User: The target is immunity protein Imm6, possibly one domain of it, and the binder is a 91-residue minibinder.
Target sequence: MRLVEQYNMLLTNAESLLNAYQDNVKDKDFYKEGQRVIGICKEWITNNEITADDIYEIVDSEDGYDIVEFAYWKEITKEESYMWVLLSDIVCVLCSLAYQMEHQKYVPQAIECIIEDKIEEFVIFINQNMKVHEKNIKECIEYFADNLCY
Starting binder sequence: MEKKDFFEIIKTAFDEAIKEAPDNAEILRTVFSKIKLRHLKFLPTLELVKLAKDIVNDYLKEAEEEGNEELIKALNEILETLDKVEEKEKQ

Predicted structure:
């Protein structure tokens, strides 16, 4: 299935990104949260009890402790901040794909059109900021751009 | 200012707006989430402020068309906060 292949490709890139920054993430609890995020996105594929709503909570938690907010946390380096921005971008796209594959009638407005809004910006952002992972991410972007459900 | 300071300012403004406009809490949370998840570009703080203003103005236009005076007031107060941040960033 084309959407599932896009989901898996982006998830692989997100995991590679997090692993590449393991030694650069200052706070071990942040790294553990990143690993939990990857795990939930993987379980979405195989566990019917994991839903797109569960993925949404990862990027927009009620308590304000989420990977999006880590990018703005005090005392992290700009490089670590860039990693959290990119990881959260990928997970937002995964969340949008999950809602599409579940055929949900009600999708949070913050996610509803995120793929359409982010394709060009995502390509630019990745090319500018992910040079160490550029081959894997470039492959994903090209696949995503050619196969996005419009 | 630093992006973390901007994020805290806007988060506080929305929290206060929700307290003042509880009948519109869901819409105000939606606006905040849109700003939060749309800021994924590496933009200077000034550009992030402009993006936030664009999103708030979209919802203000809808609130005005509906005559939702409570939401109009709340969104305008948020815009005032964003205007102050924008002026500070231009100095």
């Amino acid at each position: 299935m084309r959407l599932v292949e896009q989901y898996n490709m982006l998830l692989t890139n997100a995991e590679s990104l997090l692993n590449a920054y393991q030694d650069n993430v200052k706070d071990k609890d942040f790294y553990k949260e990143g690993q939990r995020v990857i795990g939930i996105c993987k379980e979405w594929i195989t566990n019917n009890e994991i839903t797109a709503d569960d993925i949404y909570e990862i990027v927009d938690s009620e308590d304000g402790y989420d990977i999006v907010e880590f990018a703005y946390w005090k005392e992290i380096t700009k490089e670590e901040s860039y990693m959290w921005v990119l990881l959260s971008d990928i997970v937002c796209v995964l969340c949008s794909l999950a809602y599409q594959m579940e055929h949900q009638k009600y999708v949070p407005q913050a996610i509803e059109c995120i793929i359409e809004d982010k394709i060009e910006e995502f390509v630019i952002f990745i090319n500018q900021n992910m040079k160490v992972h550029e081959k894997n991410i470039k492959e994903c972007i090209e696949y995503f751009a050619d196969n996005l459900c419009y | 200012m630093e992006k973390k300071d901007f994020f805290e300012i806007i988060k506080t403004a929305f929290d206060e707006a929700i307290k003042e406009a509880p009948d519109n809490a869901e819409i105000l949370r939606t606006v905040f989430s849109k700003i939060k998840l749309r800021h994924l570009k590496f933009l200077p703080t000034l550009e992030l402020v402009k993006l936030a203003k664009d999103i708030v103005n979209d919802y203000l236009k809808e609130a005005e068309e509906e005559g939702n005076e409570e939401l109009i007031k709340a969104l305008n107060e948020i815009l005032e906060t964003l205007d102050k941040v924008e002026e500070k960033e231009k100095q």
Both the structures and the verdicts on binding here are computed from modelled interfaces; none is a measurement.
The first step is His39→Phe/Asp58→Glu. Binder His39, in helix 2, hydrogen-bonds to and packs against the target's Tyr72; Asp58, in helix 3, has no steady target contact. Suppose both substitutions were present. Would this become a poorer predicted binder of the target?

Reply: No, a far better one is predicted, so this variant becomes the incumbent. Phe39 still packs on the target's Tyr72, and its backbone now hydrogen-bonds to that residue. Glu58 touches nothing, as Asp58 did. A likely reason is that a ring on Tyr72 suits a fully nonpolar aromatic, though the two substitutions were not separated.

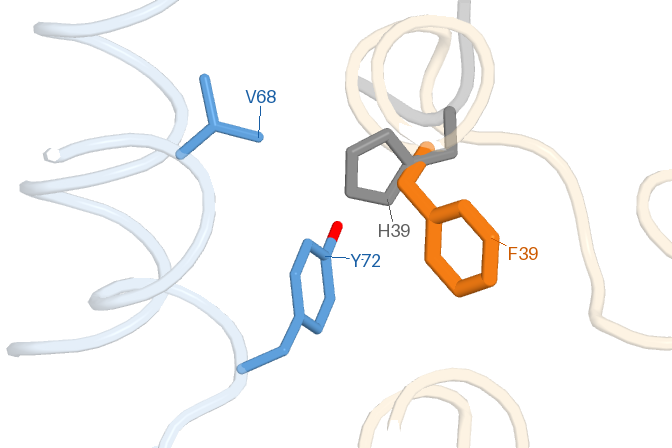
Close-up of His39→Phe, with the old side chain gray, the new one orange and the target's Val68 and Tyr72 blue. Throughout, dashed lines are the polar contacts of just the one model drawn; only those that persist from model to model count as bonds in the text.

User: Next, Lys36→Ser/Leu40→Asp, both in helix 2. Lys36 forms salt bridges with the target's Asp60, Asp66 and Glu69, and Leu40 packs on its Val68, Val85 and Ser88. Does this pair reduce predicted binding to the target?

Reply: Yes, it is predicted to reduce it greatly, and the incumbent stays. The model finds no reliable placement for the variant, so there are no new contacts to read. Serine cannot supply the positive charge that faced three acids, and aspartate puts a charge where leucine met nonpolar side chains. Either could plausibly do the damage.

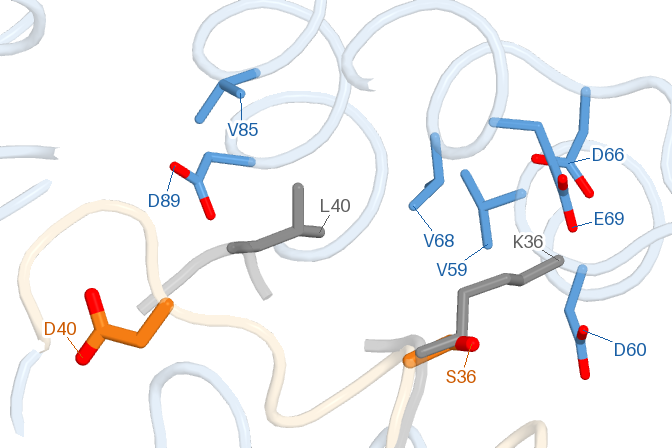
Close-up of Lys36→Ser/Leu40→Asp laid onto the earlier design's pose, with the target's Asp60, Asp66, Glu69, Val68 and Val85 among the residues drawn.

User: Now Phe39→Asp/Phe42→Leu/Leu43→Gln. Phe39 packs on the target's Tyr72; Phe42, in the loop after helix 2, packs on its Val85 and Leu148; Leu43, in the same loop, has no steady contact. If you can, please tell me: with this variant, does the binder become less sticky toward the target, as predicted?

Reply: Yes, much less sticky by prediction, so the incumbent is kept. Asp39 makes only slight contact with the target's Tyr72 and Asp89. Leu42 packs on Tyr82 and Val85, and Gln43 touches nothing. The likeliest weak point is position 39, where a charged group replaces an aromatic ring and comes near a target acid, but the three changes came together.

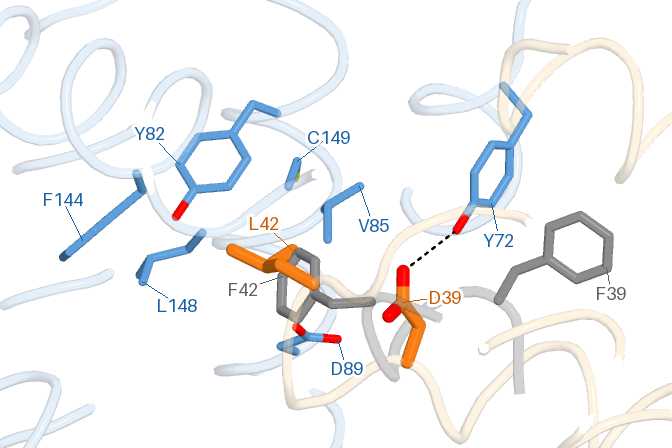
Close-up of Phe39→Asp/Phe42→Leu near the target's Tyr72, Tyr82, Val85, Asp89 and Leu148.

User: Take Lys4→Glu/Phe42→Val. Lys4, in helix 1, packs on the target's Tyr72, and Phe42 packs on Val85 and Leu148. Suppose both were present. Would this become a poorer predicted binder?

Reply: Yes, a poorer one is predicted, and the incumbent stands. Glu4 packs on the target's Tyr72 and Lys74, and binder Asp5 and Glu8 gain salt bridges with Lys74. Val42, however, only grazes Tyr82, Leu148 and Cys149. The smaller, non-aromatic side chain may cost more than the new charge pairs return, though the contacts do not settle it.

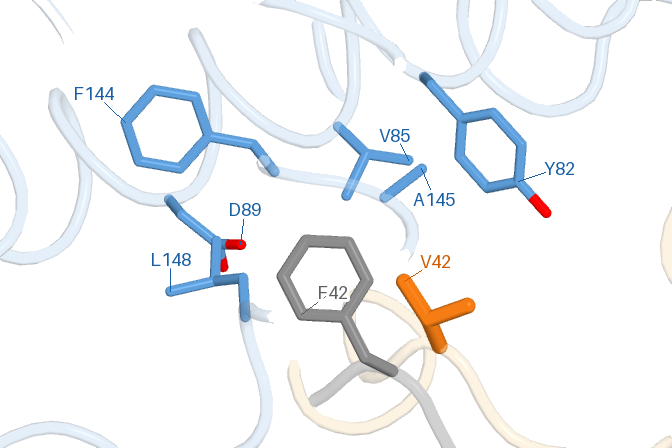
Close-up of Phe42→Val with the target's Tyr82, Val85, Phe144 and Leu148 among the residues drawn.

User: The next step is Leu40→Lys/Pro44→Asp. Leu40 packs on the target's Val68, Val85 and Ser88; Pro44, in the loop, has no steady contact. Does this pair reduce predicted binding?

Reply: Yes, a large reduction is predicted, and the incumbent remains. Lys40 packs on the target's Asp89 but gives up both valines, while Asp44 still touches nothing. Binder Lys3 also loses Tyr72. Opposite charge near Asp89 apparently does not repay the lost nonpolar packing, if position 40 is the cause.

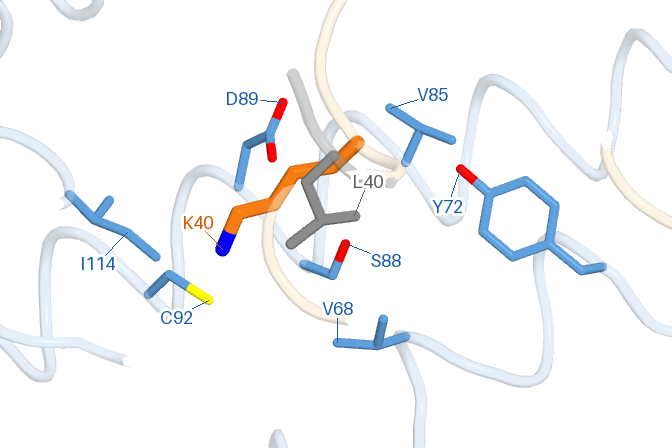
Close-up of Leu40→Lys with the target's Val68, Val85, Ser88 and Asp89 among the residues drawn.

User: Then Lys4→Phe/Leu37→Arg. Lys4 packs on the target's Tyr72; Leu37, in helix 2, packs on its Val68 and Ala110. If you can, please tell me: does this variant make the binder less sticky toward the target, as predicted?

Reply: Yes, far less sticky by prediction, so the incumbent is retained. Phe4 packs on the target's Tyr72 and Lys74, a fair exchange on paper. Arg37 keeps Ala110 but loses Val68. A charged side chain in a nonpolar setting is the likelier fault, though the pair was never split.

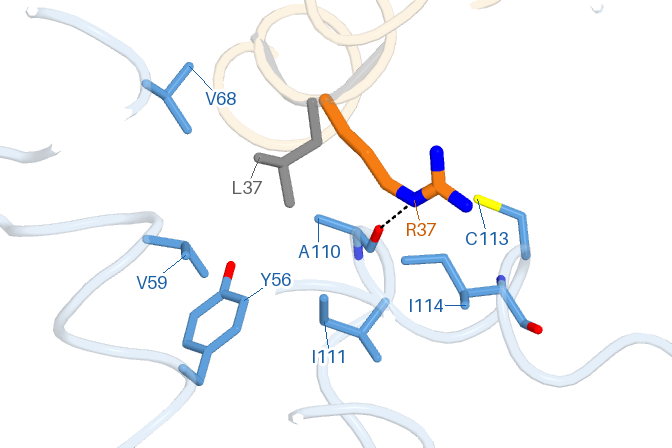
Close-up of Leu37→Arg with the target's Val68, Ala110, Ile111 and Ile114 among the residues drawn.

User: Consider Phe6→Leu/Arg38→Lys/Lys41→Met. Phe6, in helix 1, and Lys41, in the loop after helix 2, have no steady target contact; Arg38, in helix 2, packs on the target's Cys113. Suppose all three were present. Would this become a poorer predicted binder?

Reply: No, a better one is predicted, and this variant is the new incumbent. Lys38 still packs on Cys113 and adds a hydrogen bond to that residue's backbone. Met41 now packs on Ile114, and binder Lys4 gains a hydrogen bond to the backbone of Lys74. Leu6 touches nothing. Nonpolar methionine plausibly suits isoleucine better than lysine does, but the credit cannot be divided among the three.

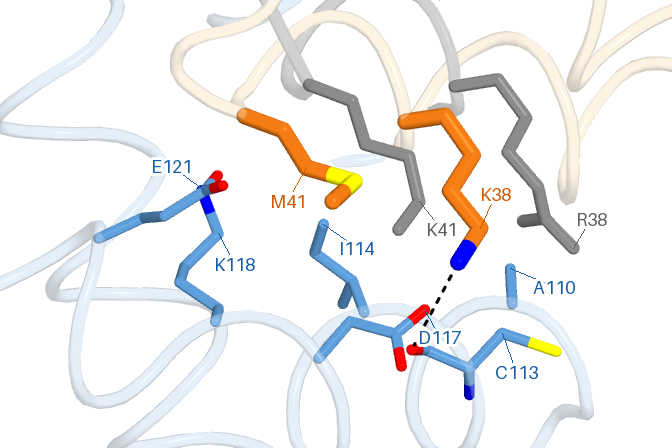
Close-up of Arg38→Lys/Lys41→Met with the target's Ala110, Cys113, Ile114 and Asp117 among the residues drawn.

User: On that incumbent, try Leu40→Tyr/Met41→Phe. Leu40 packs on the target's Val68, Val85 and Ser88, and Met41 on its Ile114. Does this pair reduce predicted binding?

Reply: Yes, binding is predicted to weaken, so the incumbent holds. Tyr40 packs on the target's Ile114, Asp117 and Ile119 and hydrogen-bonds to Asp117. Phe41 packs on Tyr82, Val85, Phe122 and Phe144. Yet Leu40's former contacts go, as do the hydrogen bonds from binder Lys4 and Lys38. So many new contacts do not explain a loss; perhaps the larger side chains disturb a better overall fit.

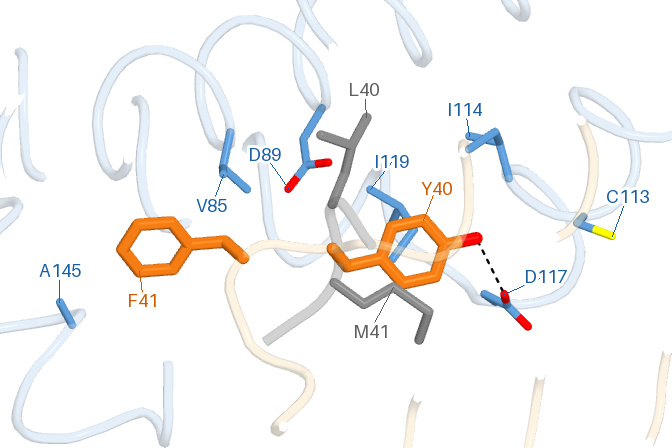
Close-up of Leu40→Tyr/Met41→Phe with the target's Val85, Asp89, Ile114, Asp117 and Ile119 among the residues drawn.

User: Now Phe7→Met/Lys36→Arg/Phe42→Leu. Phe7, in helix 1, packs on the target's Glu69 and Tyr72. Lys36 has salt bridges with Asp60, Asp66 and Glu69, and a hydrogen bond to Val59's backbone. Phe42 now packs on Phe125. If you can, please tell me: does the binder become less sticky toward the target, as predicted?

Reply: Yes, much less sticky by prediction, and the incumbent is unchanged. Met7 keeps only Tyr72. Arg36 holds its salt bridge with Asp66 but not those with Asp60 and Glu69, and Leu42 moves to Tyr82. Binder Lys11 also loses its salt bridge with Glu69. Positive charge alone may not be enough at position 36, although three substitutions share the result.

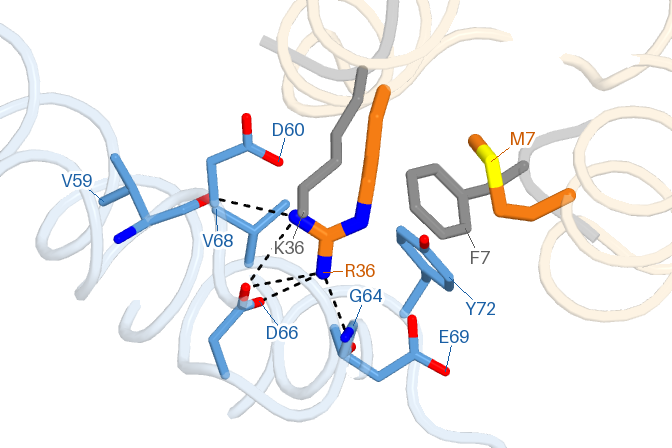
Close-up of Phe7→Met/Lys36→Arg with the target's Asp60, Asp66, Glu69 and Tyr72 among the residues drawn.

User: Next is Ser33→Asp/Phe39→Leu, both in helix 2. Ser33 hydrogen-bonds to the target's Asp60, and Phe39 packs on Tyr72. Suppose both were present. Would this become a poorer predicted binder?

Reply: Yes, a far poorer one is predicted, and the incumbent stays in place. The variant cannot be placed with confidence, so its contacts are unknown. Aspartate at 33 would set one negative charge against another at the target's Asp60, a plausible cause, but the loss of the ring at 39 may contribute.

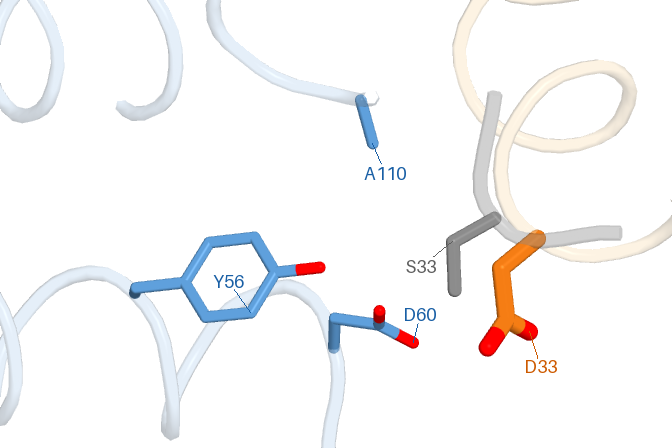
Close-up of Ser33→Asp with the target's Tyr56, Asp60 and Ala110.

User: Take Lys11→Leu/Thr30→Ser. Lys11, in helix 1, packs on and forms a salt bridge with the target's Glu69; Thr30, in helix 2, makes slight contact with Gln109. Does this pair reduce predicted binding?

Reply: Yes, a reduction is predicted, so the incumbent is kept. Leu11 only brushes the target's Glu69, and Ser30 touches nothing steadily. Binder Lys34 also loses its packing on Gln109. The likely main cost is the positive charge that had paired with Glu69.

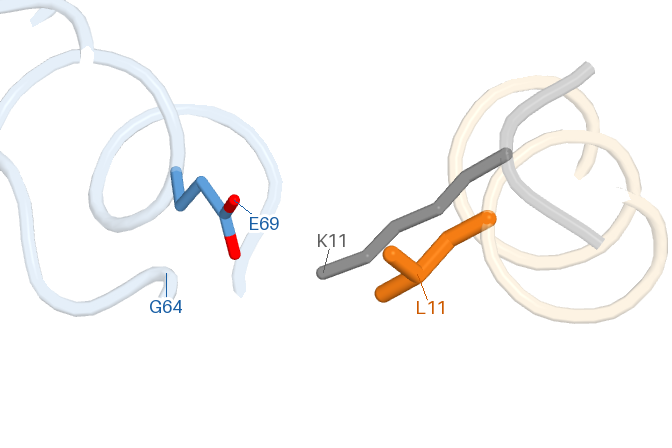
Close-up of Lys11→Leu with the target's Gly64 and Glu69.

User: Then Lys38→Trp/Phe39→Leu/Met41→Gln. Lys38 packs on the target's Cys113 and hydrogen-bonds to its backbone, Phe39 packs on Tyr72, and Met41 packs on Ile114. If you can, please tell me: does this variant become less sticky toward the target, as predicted?

Reply: Yes, far less sticky by prediction, and the incumbent remains. Trp38 packs on Cys113 without the hydrogen bond. Leu39 has only slight contact with Tyr72, and Gln41 with Ala110, Cys113 and Ile114. All three positions lose something, so no one of them can be blamed; the missing ring at 39 is one reasonable suspect.

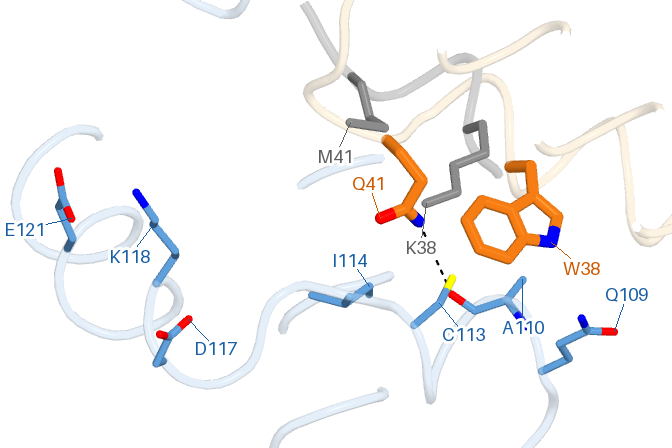
Close-up of Lys38→Trp/Met41→Gln with the target's Ala110, Cys113 and Ile114 among the residues drawn.

User: Consider Phe32→Tyr/Leu37→Pro/Leu43→Ala. Phe32, in helix 2, lightly touches the target's Glu69. Leu37 packs on Val68, Cys92, Ala110, Ile111 and Ile114, while Leu43 has no steady contact. Suppose all three were present. Would this become a poorer predicted binder?

Reply: Yes, a much poorer one is predicted, and the incumbent stands. Tyr32 gains a hydrogen bond to the target's Glu69, and Ala43 lightly touches Tyr150, but Pro37 keeps only Ala110 of Leu37's five partners. Proline also tends to disrupt helices, so position 37 is the probable culprit, though not an isolated one.

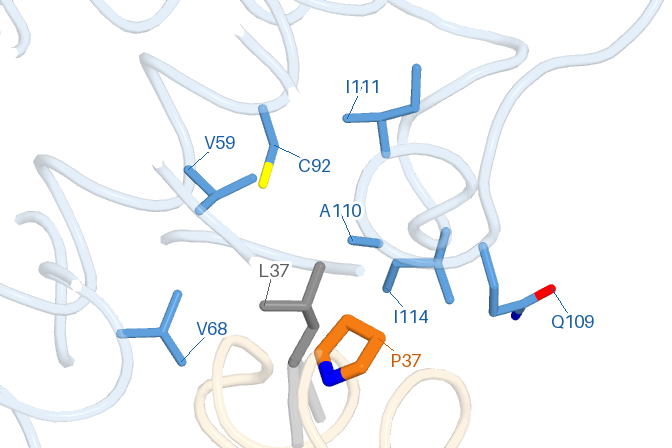
Close-up of Leu37→Pro with the target's Val68, Cys92, Ala110, Ile111 and Ile114 among the residues drawn.

User: The following step is Lys4→Glu/Lys36→Met/Leu43→Phe. Lys4 packs on the target's Tyr72 and Lys74 and hydrogen-bonds to the backbones of Lys74 and Ile76. Lys36 pairs with Asp60, Asp66 and Glu69; Leu43 has no steady contact. Does this variant reduce predicted binding?

Reply: Yes, a large reduction is predicted, and the incumbent is retained. No trustworthy pose emerges, so nothing can be said of new contacts. Methionine has no charge to offer three target acids, which probably matters most, but Glu4 and Phe43 cannot be ruled out.

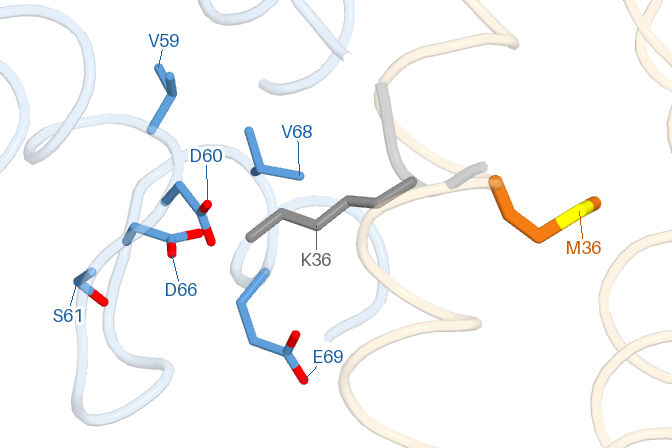
Close-up of Lys36→Met with the target's Val59, Asp60, Asp66 and Glu69 among the residues drawn.

User: Now Lys11→Ala/Phe42→Asp. Lys11 forms a salt bridge with the target's Glu69, and Phe42 packs on Phe125. If you can, please tell me: does the binder become less sticky toward the target, as predicted?

Reply: Yes, much less sticky by prediction, so the incumbent holds. Ala11 reaches nothing. Asp42 packs on the target's Leu148 and hydrogen-bonds to the backbone of Cys149, and binder Pro44 also packs on Cys149. Those gains seem not to offset the loss of a charge pair at 11 and an aromatic ring at 42.

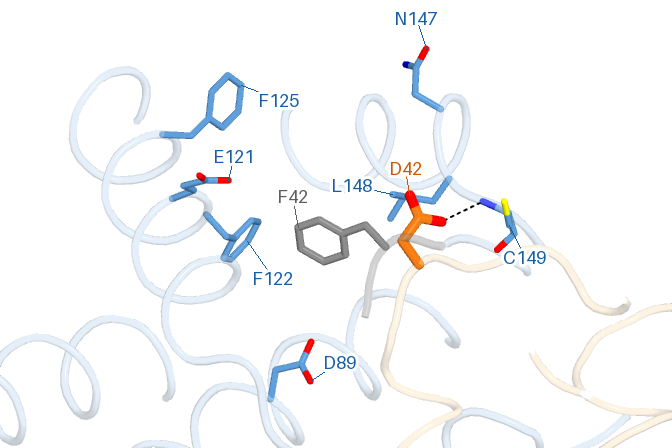
Close-up of Phe42→Asp with the target's Phe122, Phe125, Leu148 and Cys149 among the residues drawn.

User: Try Met41→Lys/Phe42→Gly, both in the loop. Met41 packs on the target's Ile114 and Phe42 on Phe125. Suppose both were present. Would this become a poorer predicted binder?

Reply: Yes, a poorer one is predicted, and the incumbent does not change. Lys41 barely meets the target's Cys149, and Gly42 has no side chain with which to touch anything. Two nonpolar contacts vanish together, which likely accounts for the drop.

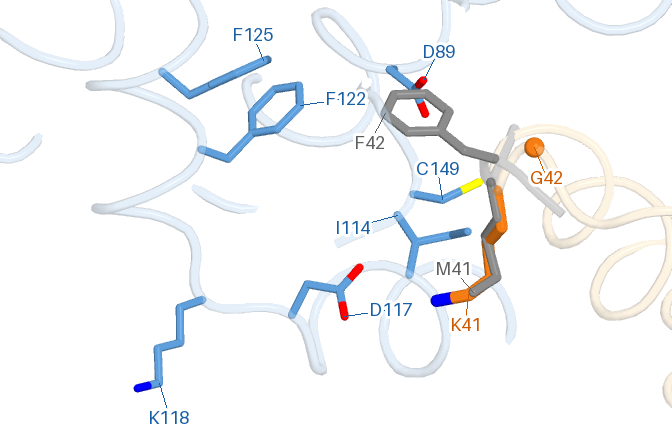
Close-up of Met41→Lys/Phe42→Gly with the target's Ile114, Phe125 and Cys149 among the residues drawn.

User: And Leu40→Tyr/Leu43→Lys? Leu40 packs on the target's Val68, Val85 and Ser88, and Leu43 has no steady contact. Does this pair reduce predicted binding?

Reply: Yes, a large reduction is predicted, and the incumbent stays. Tyr40 makes only faint contact with the target's Val85, Asp89, Ile114, Asp117 and Tyr150, and Lys43 makes none. Binder Lys3 loses Tyr72, and Lys38 loses its hydrogen bond to Cys113's backbone. Tyrosine's bulk and polarity probably suit this spot less well than leucine.

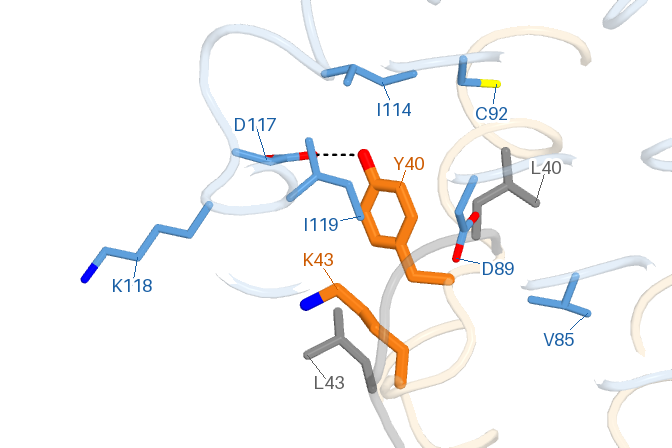
Close-up of Leu40→Tyr/Leu43→Lys with the target's Val85, Asp89, Ile114 and Asp117 among the residues drawn.

User: Which design ends up best, and what does this target want from a binder?

Reply: The best is the variant that added Phe6→Leu/Arg38→Lys/Lys41→Met to His39→Phe/Asp58→Glu, and it is predicted to bind far better than the start.
Final binder sequence: MEKKDLFEIIKTAFDEAIKEAPDNAEILRTVFSKIKLKFLMFLPTLELVKLAKDIVNEYLKEAEEEGNEELIKALNEILETLDKVEEKEKQ

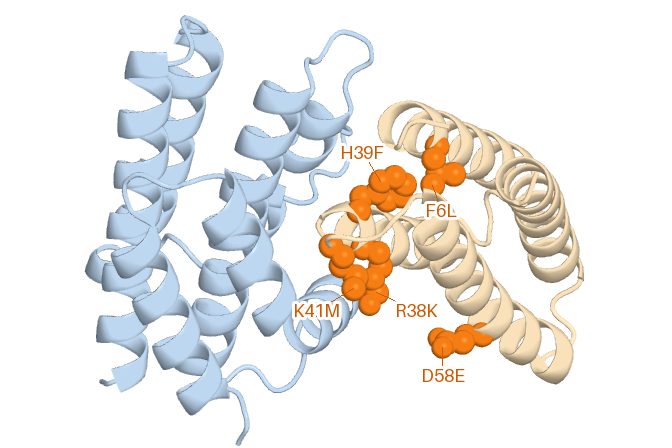
The whole final complex, with the target pale blue, the binder pale orange and the side chains that differ from the start shown as orange spheres.

The predictions favor a binder whose helix 2 and following loop carry most of the interface, with helix 1 in support. Position 36 wants lysine, facing the target's Asp60, Asp66 and Glu69; serine, methionine and even arginine all came with large predicted losses. Lysine at 11 serves Glu69 in the same way. Serine at 33 suits Asp60, where an added acid is a poor bet.

Between these charges, the surface favors nonpolar side chains. Leucine is preferred at 37 and 40, against Val68 and its neighbors, and phenylalanine at 39, against Tyr72. Phenylalanine also looks best at 42, and methionine at 41, near Ile114. Lysine at 38 can reach the backbone of Cys113, and lysine at 4 that of Lys74 and Ile76.

What to avoid, then, is charge at 37, 39 or 40, proline at 37, loss of positive charge at 36 or 11, and shrinking the side chain at 42. New contacts alone are no guarantee: several variants gained hydrogen bonds or salt bridges and were still predicted to bind less well. Every step changed at least two residues, so these preferences are firmest where different combinations agree, as at 36, 39, 40 and 42, and more tentative elsewhere.